The target is UPF0102 protein DC042_14270, from Bacteroidota.

Target sequence: MDERHELGQAGEQAAVDHLVSKGYVIIERNWRFGHKEIDIVARDRNDLVVVEVKSRNAPVLELPEQAVNRTKQRFLISAANAFVRYRRIPLEVRFDIIYVVYEKGQPRISHIRNAFYPIL

Starting nanobody, numbered sequentially along the chain: EVQLVESGGGVVQPGGSLRLSCAASGFTFSSYTMYWYRQAAGIERELIASIDPSGTTKYVDSVKGRFTISRDNSENTMYLQMNSLRAEDTGLYYCAAIVPEDADTSEIYWGQGTLVTVSS

Here is the predicted structure of the unmutated complex.
Amino acid sequence: MDERHELGQAGEQAAVDHLVSKGYVIIERNWRFGHKEIDIVARDRNDLVVVEVKSRNAPVLELPEQAVNRTKQRFLISAANAFVRYRRIPLEVRFDIIYVVYEKGQPRISHIRNAFYPIL
Amino acid sequence: EVQLVESGGGVVQPGGSLRLSCAASGFTFSSYTMYWYRQAAGIERELIASIDPSGTTKYVDSVKGRFTISRDNSENTMYLQMNSLRAEDTGLYYCAAIVPEDADTSEIYWGQGTLVTVSS
Repeated sequence: MDERHELGQAGEQAAVDHLVSKGYVIIERNWRFGHKEIDIVARDRNDLVVVEVKSRNAPVLELPEQAVNRTKQRFLISAANAFVRYRRIPLEVRFDIIYVVYEKGQPRISHIRNAFYPIL
Repeated sequence: EVQLVESGGGVVQPGGSLRLSCAASGFTFSSYTMYWYRQAAGIERELIASIDPSGTTKYVDSVKGRFTISRDNSENTMYLQMNSLRAEDTGLYYCAAIVPEDADTSEIYWGQGTLVTVSS
């Protein structure tokens, strides 16, 4: 364990703080059910938002957002379906990515809304 | 409002060529990386190529050497030249852009897609 674990936990908190500041309601953090994992589940008005958090130390390049990995997309879609089914949530599901880049201990947020759509 | 409109899809035999276009409006086209994705039946969209504002391109291995992405900033249009087409290239082709909404939030925008069918 080490810097990467601590970076991930710090990044997740920064993402939560950002979401709260934007008026989201946090429903779950680090949700796990069997093999299914979701970093953050939140509500934005009438949407249930599944958030994947990616954190980095400075200096981290600000690269254009590339496609979410196909394997990760399938994983998150499956996890979201399980969450909605077991919690009986009638909201529409949205998938977001939050990048957290730490520069001199200060987080910089890049929040990509609607990062991908579930197929089927 | 941001709009992306693909065109140029069609039916072609294996080994053939097609050129796709993506007309963009509602944002400063020249400032942002543009993306081509494709979606075969029954699976999620996958990134296949990107081109940044400076003209630097990236491709996934399955299309390298066969596809060429380009952009014409004066016409707000991105292109995908597809050569040596194979049956596995069949699918819907989407253009995409990530456009800022505010200082820390961006939205990914998608076109409606154009269908490419490679069949003998």

Every structure here is a computed model, and every verdict on binding is a prediction from those models rather than a measurement.

Q: Is T105Y, in the binder's CDR3 loop, likely to harm binding?

A: Yes, it is predicted to be harmful. The binder's Thr105 rests against target His111 and Arg113, but with tyrosine there, the model finds no reliable way to dock the nanobody. The ring may be too bulky for that spot. The starting design remains the template, the best design so far and the one the next step builds on.

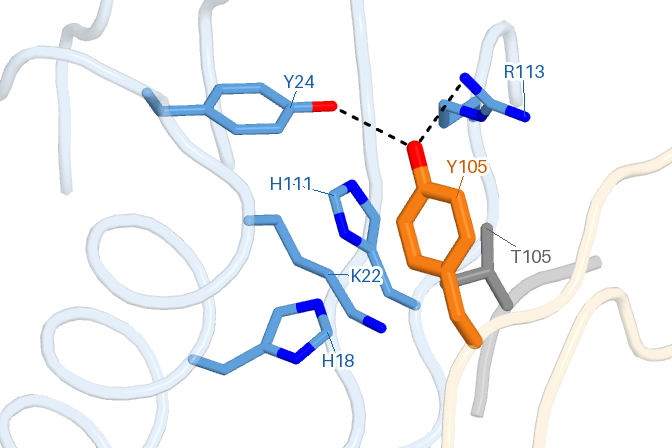
T105Y near target His111 and Arg113, with the old side chain in gray, the new one in orange and target residues in blue. Dashes in these pictures mark polar contacts in a single prediction; some don't hold up in repeat predictions, and the text doesn't count them.

Q: After S106G in CDR3, does the nanobody bind more or less avidly?

A: Less avidly, the prediction suggests. The binder's Ser106 forms backbone-to-backbone hydrogen bonds with target His111 and Arg113, while the glycine variant has no dependable pose. Glycine has the same backbone groups, so its extra flexibility may be what unsettles the pairing. The template keeps serine.

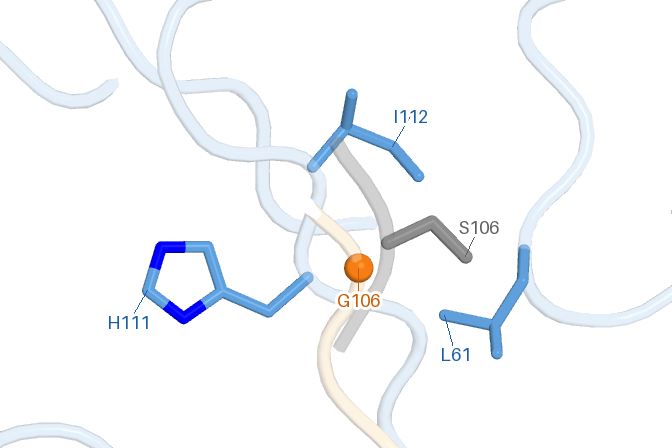
S106G beside target Leu61, His111 and Ile112.

Q: How does D104G in CDR3 rate: helps, hurts or neutral?

A: It hurts predicted binding and is dropped. The binder's Asp104 forms a salt bridge with target Lys22, leans on His18 and Ile109, and pairs its backbone with His111. The variant cannot be placed with confidence, plausibly because glycine gives up both the charge and the side-chain packing.

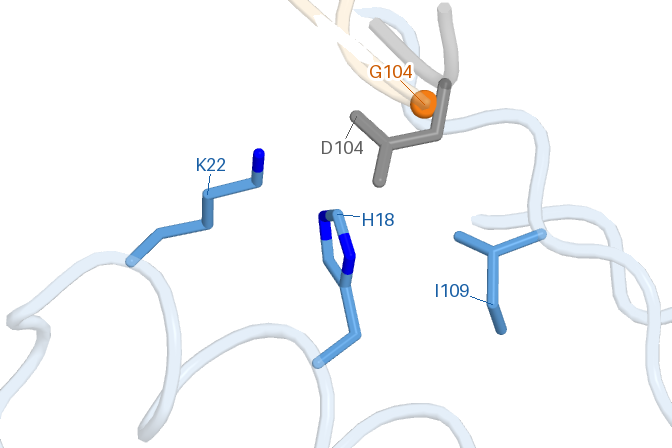
D104G with target His18, Lys22 and Ile109.

Q: Which label fits E101L in CDR3: beneficial, detrimental or neutral?

A: Beneficial, with a large predicted gain. The binder's Glu101 forms a salt bridge with target Arg113, whereas leucine packs against that residue. Arginine has a long hydrocarbon stem, which may suit a nonpolar neighbor. Target Asn114 also changes partners, losing a hydrogen bond from binder Glu107 and gaining others from the Ile108 backbone and framework Trp110. E101L joins the template.

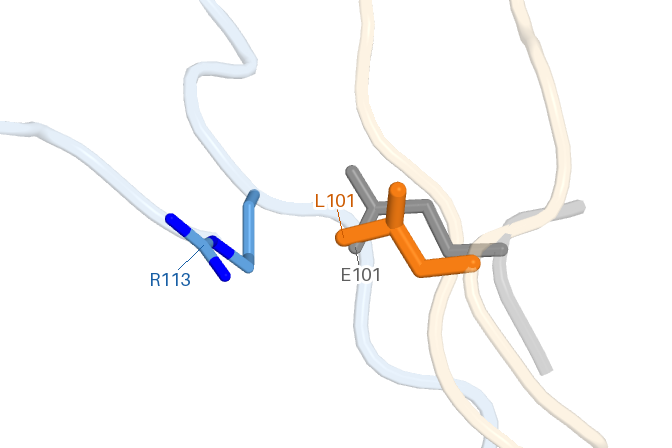
E101L next to target Arg113.

Q: Would I98L and T105D, both in CDR3, tighten or loosen the grip on the target?

A: Loosen it, according to the model, so neither is kept. Binder Ile98 only grazes target Leu63, while Leu98 reaches Ile112. Binder Asp105 stays against target His111 and adds a hydrogen bond to His18 and a salt bridge to Lys22, but gives up threonine's packing on Arg113. Framework Glu44 also stops packing against target Arg70 and Gln73. The losses may outweigh the gains, though neither substitution can be blamed alone.

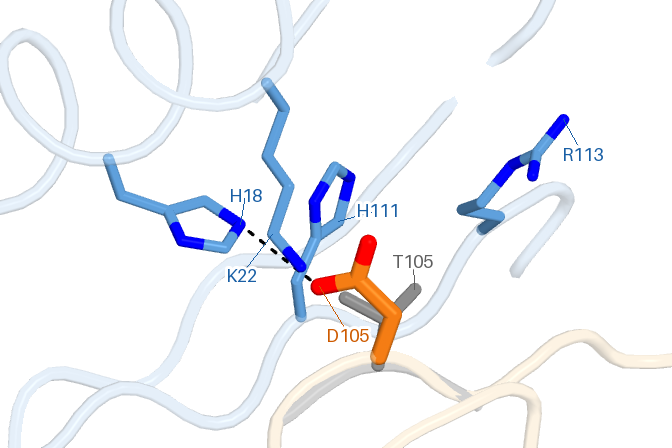
T105D among target His18, Lys22, His111 and Arg113.

Q: Should I worry about binding with I98V and L101E in CDR3?

A: Yes, binding is predicted to worsen sharply. In the template, Ile98 brushes target Leu63 and Leu101 lies against Arg113; the variant has no trustworthy pose. Undoing the helpful E101L is the likely cause, although valine may contribute. The template stands.

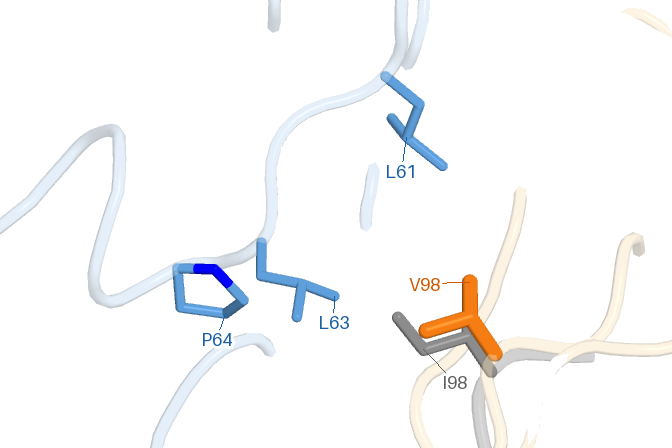
I98V near target Leu61, Leu63 and Pro64.

Q: Is T105E likely to be harmful to binding?

A: Yes, the predicted harm is large, and threonine stays. Binder Glu105 still touches target His111 but loses threonine's contact with Arg113, and the hydrogen bond from the binder's Ile108 backbone to target Asn114 disappears. An acid looks tempting near an arginine, yet no salt bridge forms. Fit seems to matter more than charge here.

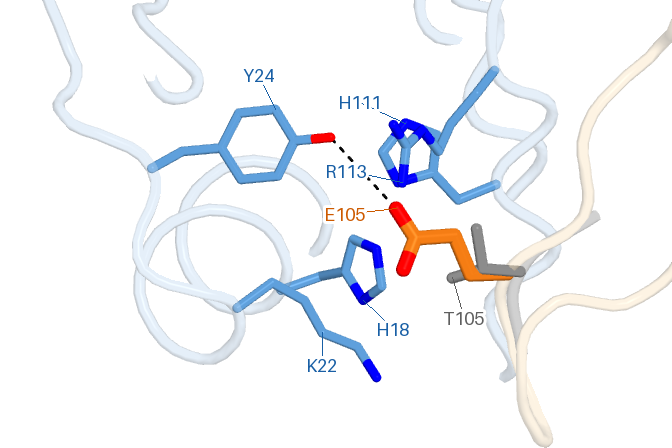
T105E with target Lys22, His111 and Arg113.

Q: With T105H, is the target bound more or less avidly?

A: Far less avidly, by prediction, so the template is unchanged. Threonine's fit against target His111 and Arg113 gives way to a complex that cannot be modeled with confidence. Taken with tyrosine, aspartate and glutamate, this suggests the site prefers threonine's small, neutral, branched shape.

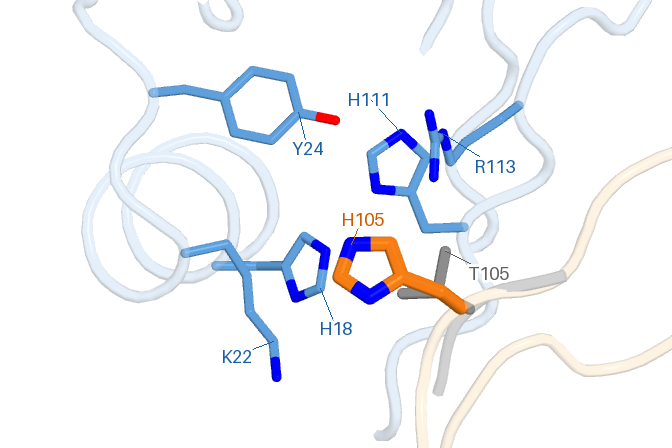
T105H near target His18, Tyr24, His111 and Arg113.

Q: Does the CDR3 combination D102Q, D104A and E107Q help, hurt or make no difference?

A: It hurts predicted binding badly and is set aside. In the template, Asp102 and Asp104 form salt bridges with target Lys22, and Glu107 forms one with Arg113. With all three acids neutralized, no convincing pose emerges. Lost charge pairing is a reasonable explanation, but the individual effects cannot be separated.

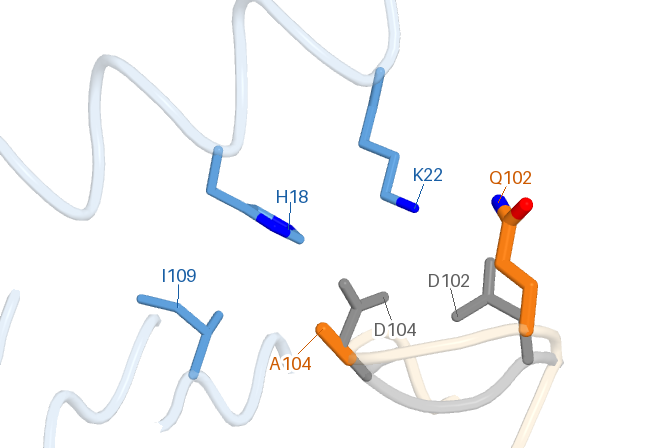
D104A and D102Q beside target His18, Lys22 and Ile109.

Q: Are P100R and E107H, together in CDR3, beneficial, detrimental or neutral?

A: Beneficial, the model predicts. Neither proline nor arginine at binder position 100 makes lasting contact with the target. Binder His107 trades glutamate's salt bridge with target Arg113 for a hydrogen bond, and it packs against both Arg113 and Asn114. Meanwhile, framework Glu44 loses touch with target Gln73. The polar ring may fit this surface better, or position 100 may act through the loop's shape. Both substitutions enter the template.

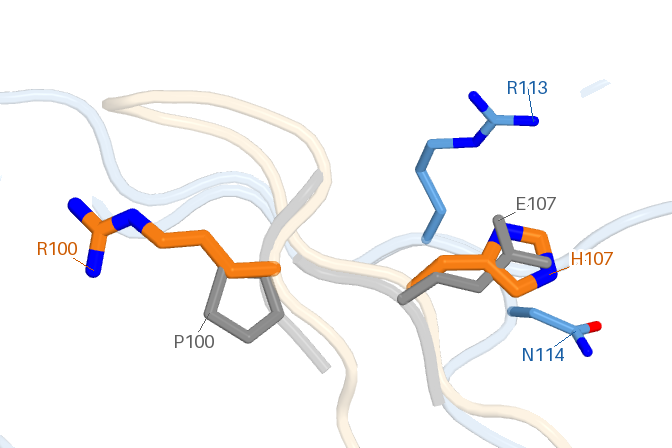
E107H and P100R with target Arg113 and Asn114.

Q: Would Y35R in CDR1, with I98L and S106I in CDR3, tighten or loosen the grip?

A: Tighten it, by prediction, and all three are carried forward. Binder Tyr35 lies against target Leu63, whereas Arg35 forms a salt bridge with Glu65. Binder Leu98 has no stable contact in place of isoleucine's faint one, and Ile106 keeps serine's backbone bonds to target His111 and Arg113. Binder Ile108 loses its packing with target Pro64 and Ala115. The new charge pair may help, as may isoleucine's preference for an extended backbone, but this step isolates neither.

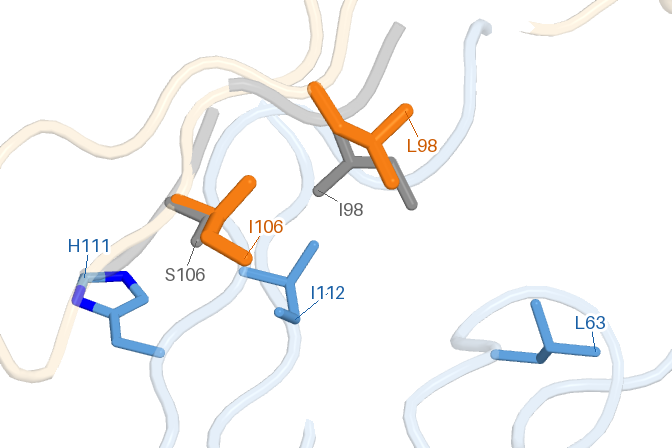
S106I and I98L near target Leu63, His111 and Ile112.

Q: Are D102P, D104E and I106T in CDR3 any cause for worry?

A: Yes, binding is expected to be much weaker, and the template stays. Its Asp102 and Asp104 both pair with target Lys22, and Ile106 bonds to the backbone of the target strand. The variant finds no reliable placement. Proline removes a charge and restricts the loop, while glutamate lengthens the acid's reach, and either could spoil the fit, as could the threonine.

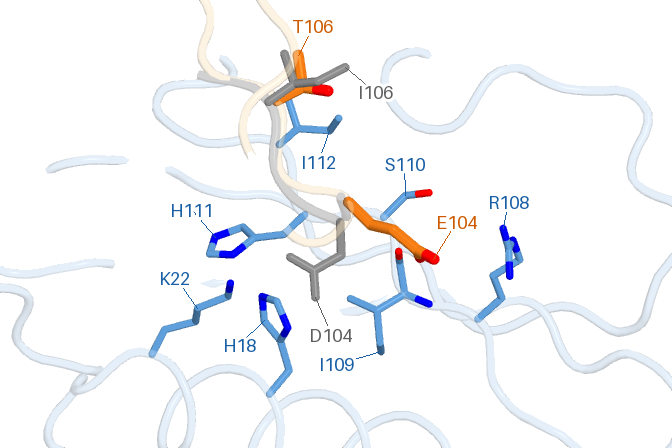
D104E and I106T with target His18, Lys22, Ile109 and His111.

Q: Are R35W, D104Y and I106Q likely to harm binding?

A: Yes, the predicted loss is large, and none is kept. Binder Trp35 touches target Leu63 instead of pairing with Glu65. Binder Tyr104 holds on to target Ile109 and the His111 backbone but loses His18 and the Lys22 salt bridge. Binder Gln106 keeps its backbone bonds and, like Leu98, gains contact with target Ile112, while binder Ile108 regains target Ala115. The extra packing apparently cannot make up for the lost charge pairs.

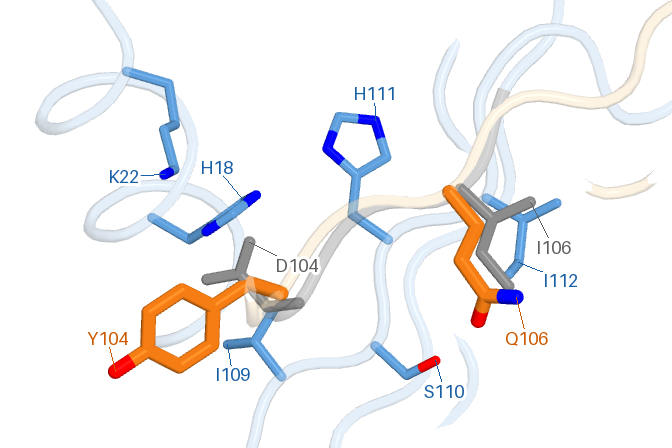
D104Y and I106Q beside target Lys22, Ile109, His111 and Ile112.

Q: After T105L and H107D, does the nanobody bind more or less avidly?

A: Much less avidly, the model suggests, so both are discarded. The template's Thr105 and His107 together cover target His111, Arg113 and Asn114. The variant's pose is too uncertain to show what replaces those contacts. Leucine may be too large for its site, and aspartate may miss the packing that histidine's ring provides.

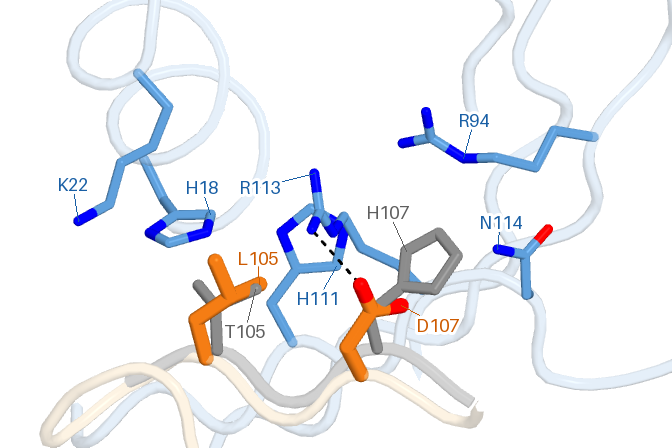
T105L and H107D near target His111, Arg113 and Asn114.

Q: How does the CDR3 set D104N, T105D and I108D rate: helps, hurts or neutral?

A: It hurts predicted binding severely, and the template holds. No credible pose remains, so the reasons are inferred. Asparagine lacks the charge that binder Asp104 offers target Lys22, and Thr105 is again replaced. Binder Ile108, which packs against target Ile112 and bonds through its backbone to Arg113 and Asn114, becomes an acid poorly suited to a nonpolar neighbor.

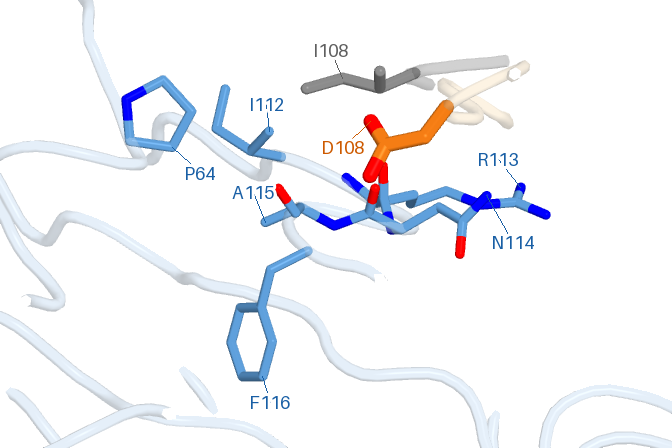
I108D laid onto the template's pose, near target Pro64, Ile112, Arg113 and Asn114.

Q: Which label suits R35K, D102N and D104I: beneficial, detrimental or neutral?

A: Detrimental, by a wide predicted margin, so none is adopted. Binder Lys35 preserves the salt bridge with target Glu65. Binder Asn102 only skims target Lys22, and Ile104 retains aspartate's packing and backbone bond but not its charge. Framework Glu44 also loses its salt bridge with target Arg74. With so much packing intact, the missing charge pairs are the likeliest explanation.

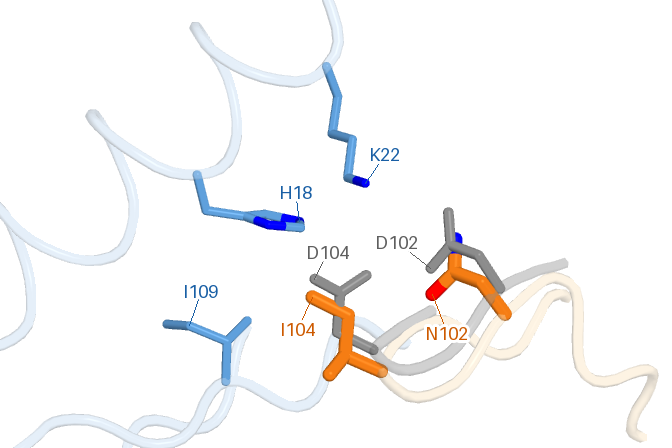
D104I and D102N with target His18, Lys22 and Ile109.

Q: Would D102W, I106M and I108Q in CDR3 tighten or loosen the hold on the target?

A: Loosen it greatly, the prediction says, and the template is retained. The substitutions remove an acid that pairs with target Lys22 and both isoleucines that run along the target strand from His111 to Arg113. The variant cannot be docked with any certainty, so contacts do not reveal which loss matters most.

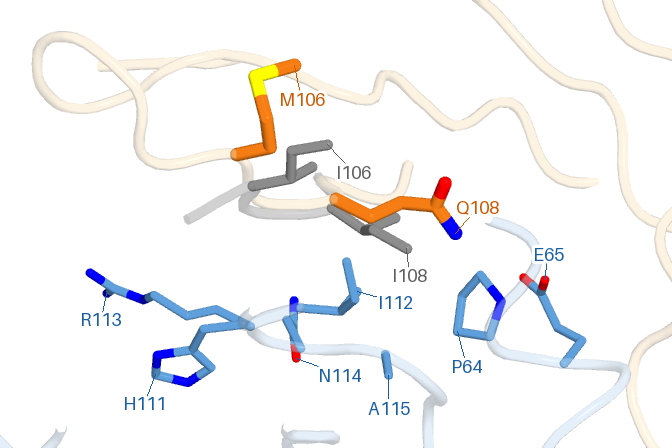
I108Q and I106M laid onto the template's pose, near target Pro64, His111, Ile112 and Arg113.

Q: Should I be concerned about R35Y, I106S and H107E, which restore three starting residues?

A: Yes, binding is predicted to worsen, and they are not kept. Binder Tyr35 returns to target Leu63, giving up the Glu65 salt bridge. Binder Ser106 keeps the backbone bonds, and Glu107 swaps histidine's hydrogen bond to target Arg113 for a salt bridge. Binder Leu47 gains contact with target Glu65, and binder Ile108 with Pro64 and Ala115. The result supports Arg35, Ile106 and His107 as a group, without singling one out.

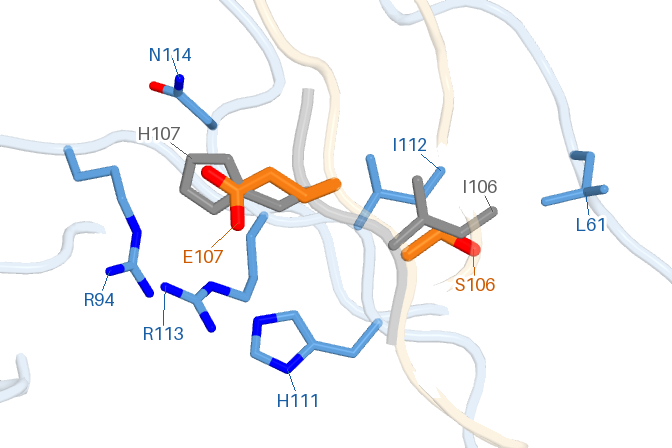
I106S and H107E beside target His111, Ile112, Arg113 and Asn114.

The best design overall carries Y35R, I98L, P100R, E101L, S106I and E107H. Its interface is modeled with confidence, and it is predicted to bind far better than the starting nanobody.

Final sequence: EVQLVESGGGVVQPGGSLRLSCAASGFTFSSYTMRWYRQAAGIERELIASIDPSGTTKYVDSVKGRFTISRDNSENTMYLQMNSLRAEDTGLYYCAALVRLDADTIHIYWGQGTLVTVSS

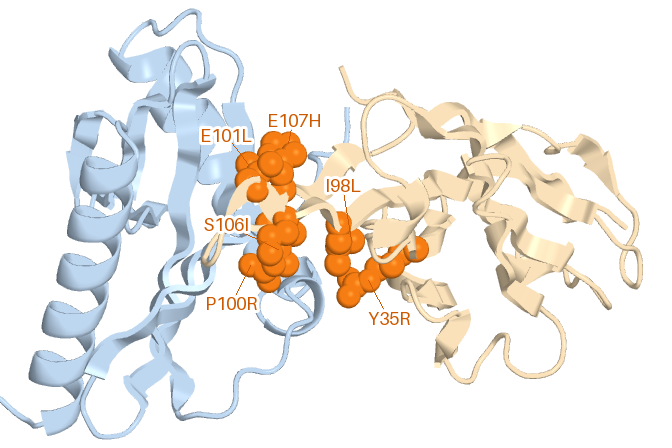
The whole final complex, with the target in pale blue, the binder in pale orange and the side chains that differ from the start as orange spheres.

So what does this target want? The predictions favor a CDR3 that lies along target His111 to Asn114, held by backbone hydrogen bonds from binder positions 104, 106 and 108. They favor aspartates at 102 and 104 to meet target Lys22, a compact threonine at 105, and a nonpolar isoleucine at 108 against target Ile112. Around target Arg113, packing appears more valuable than opposite charge. Leucine at binder position 101 is the one gain traced to a single substitution, while histidine at 107 and isoleucine at 106 are supported only in combinations.

Outside that loop, the favored design sets Arg35 and Tyr37 against target Glu65, Glu44 against target Arg70 and Arg74, and Trp110 against the backbone of target Asn114. The predictions argue against glycine at binder positions 104 and 106, rings or acids at 105, and sets of substitutions that neutralize the acids facing target Lys22 or put a polar side chain at binder position 108.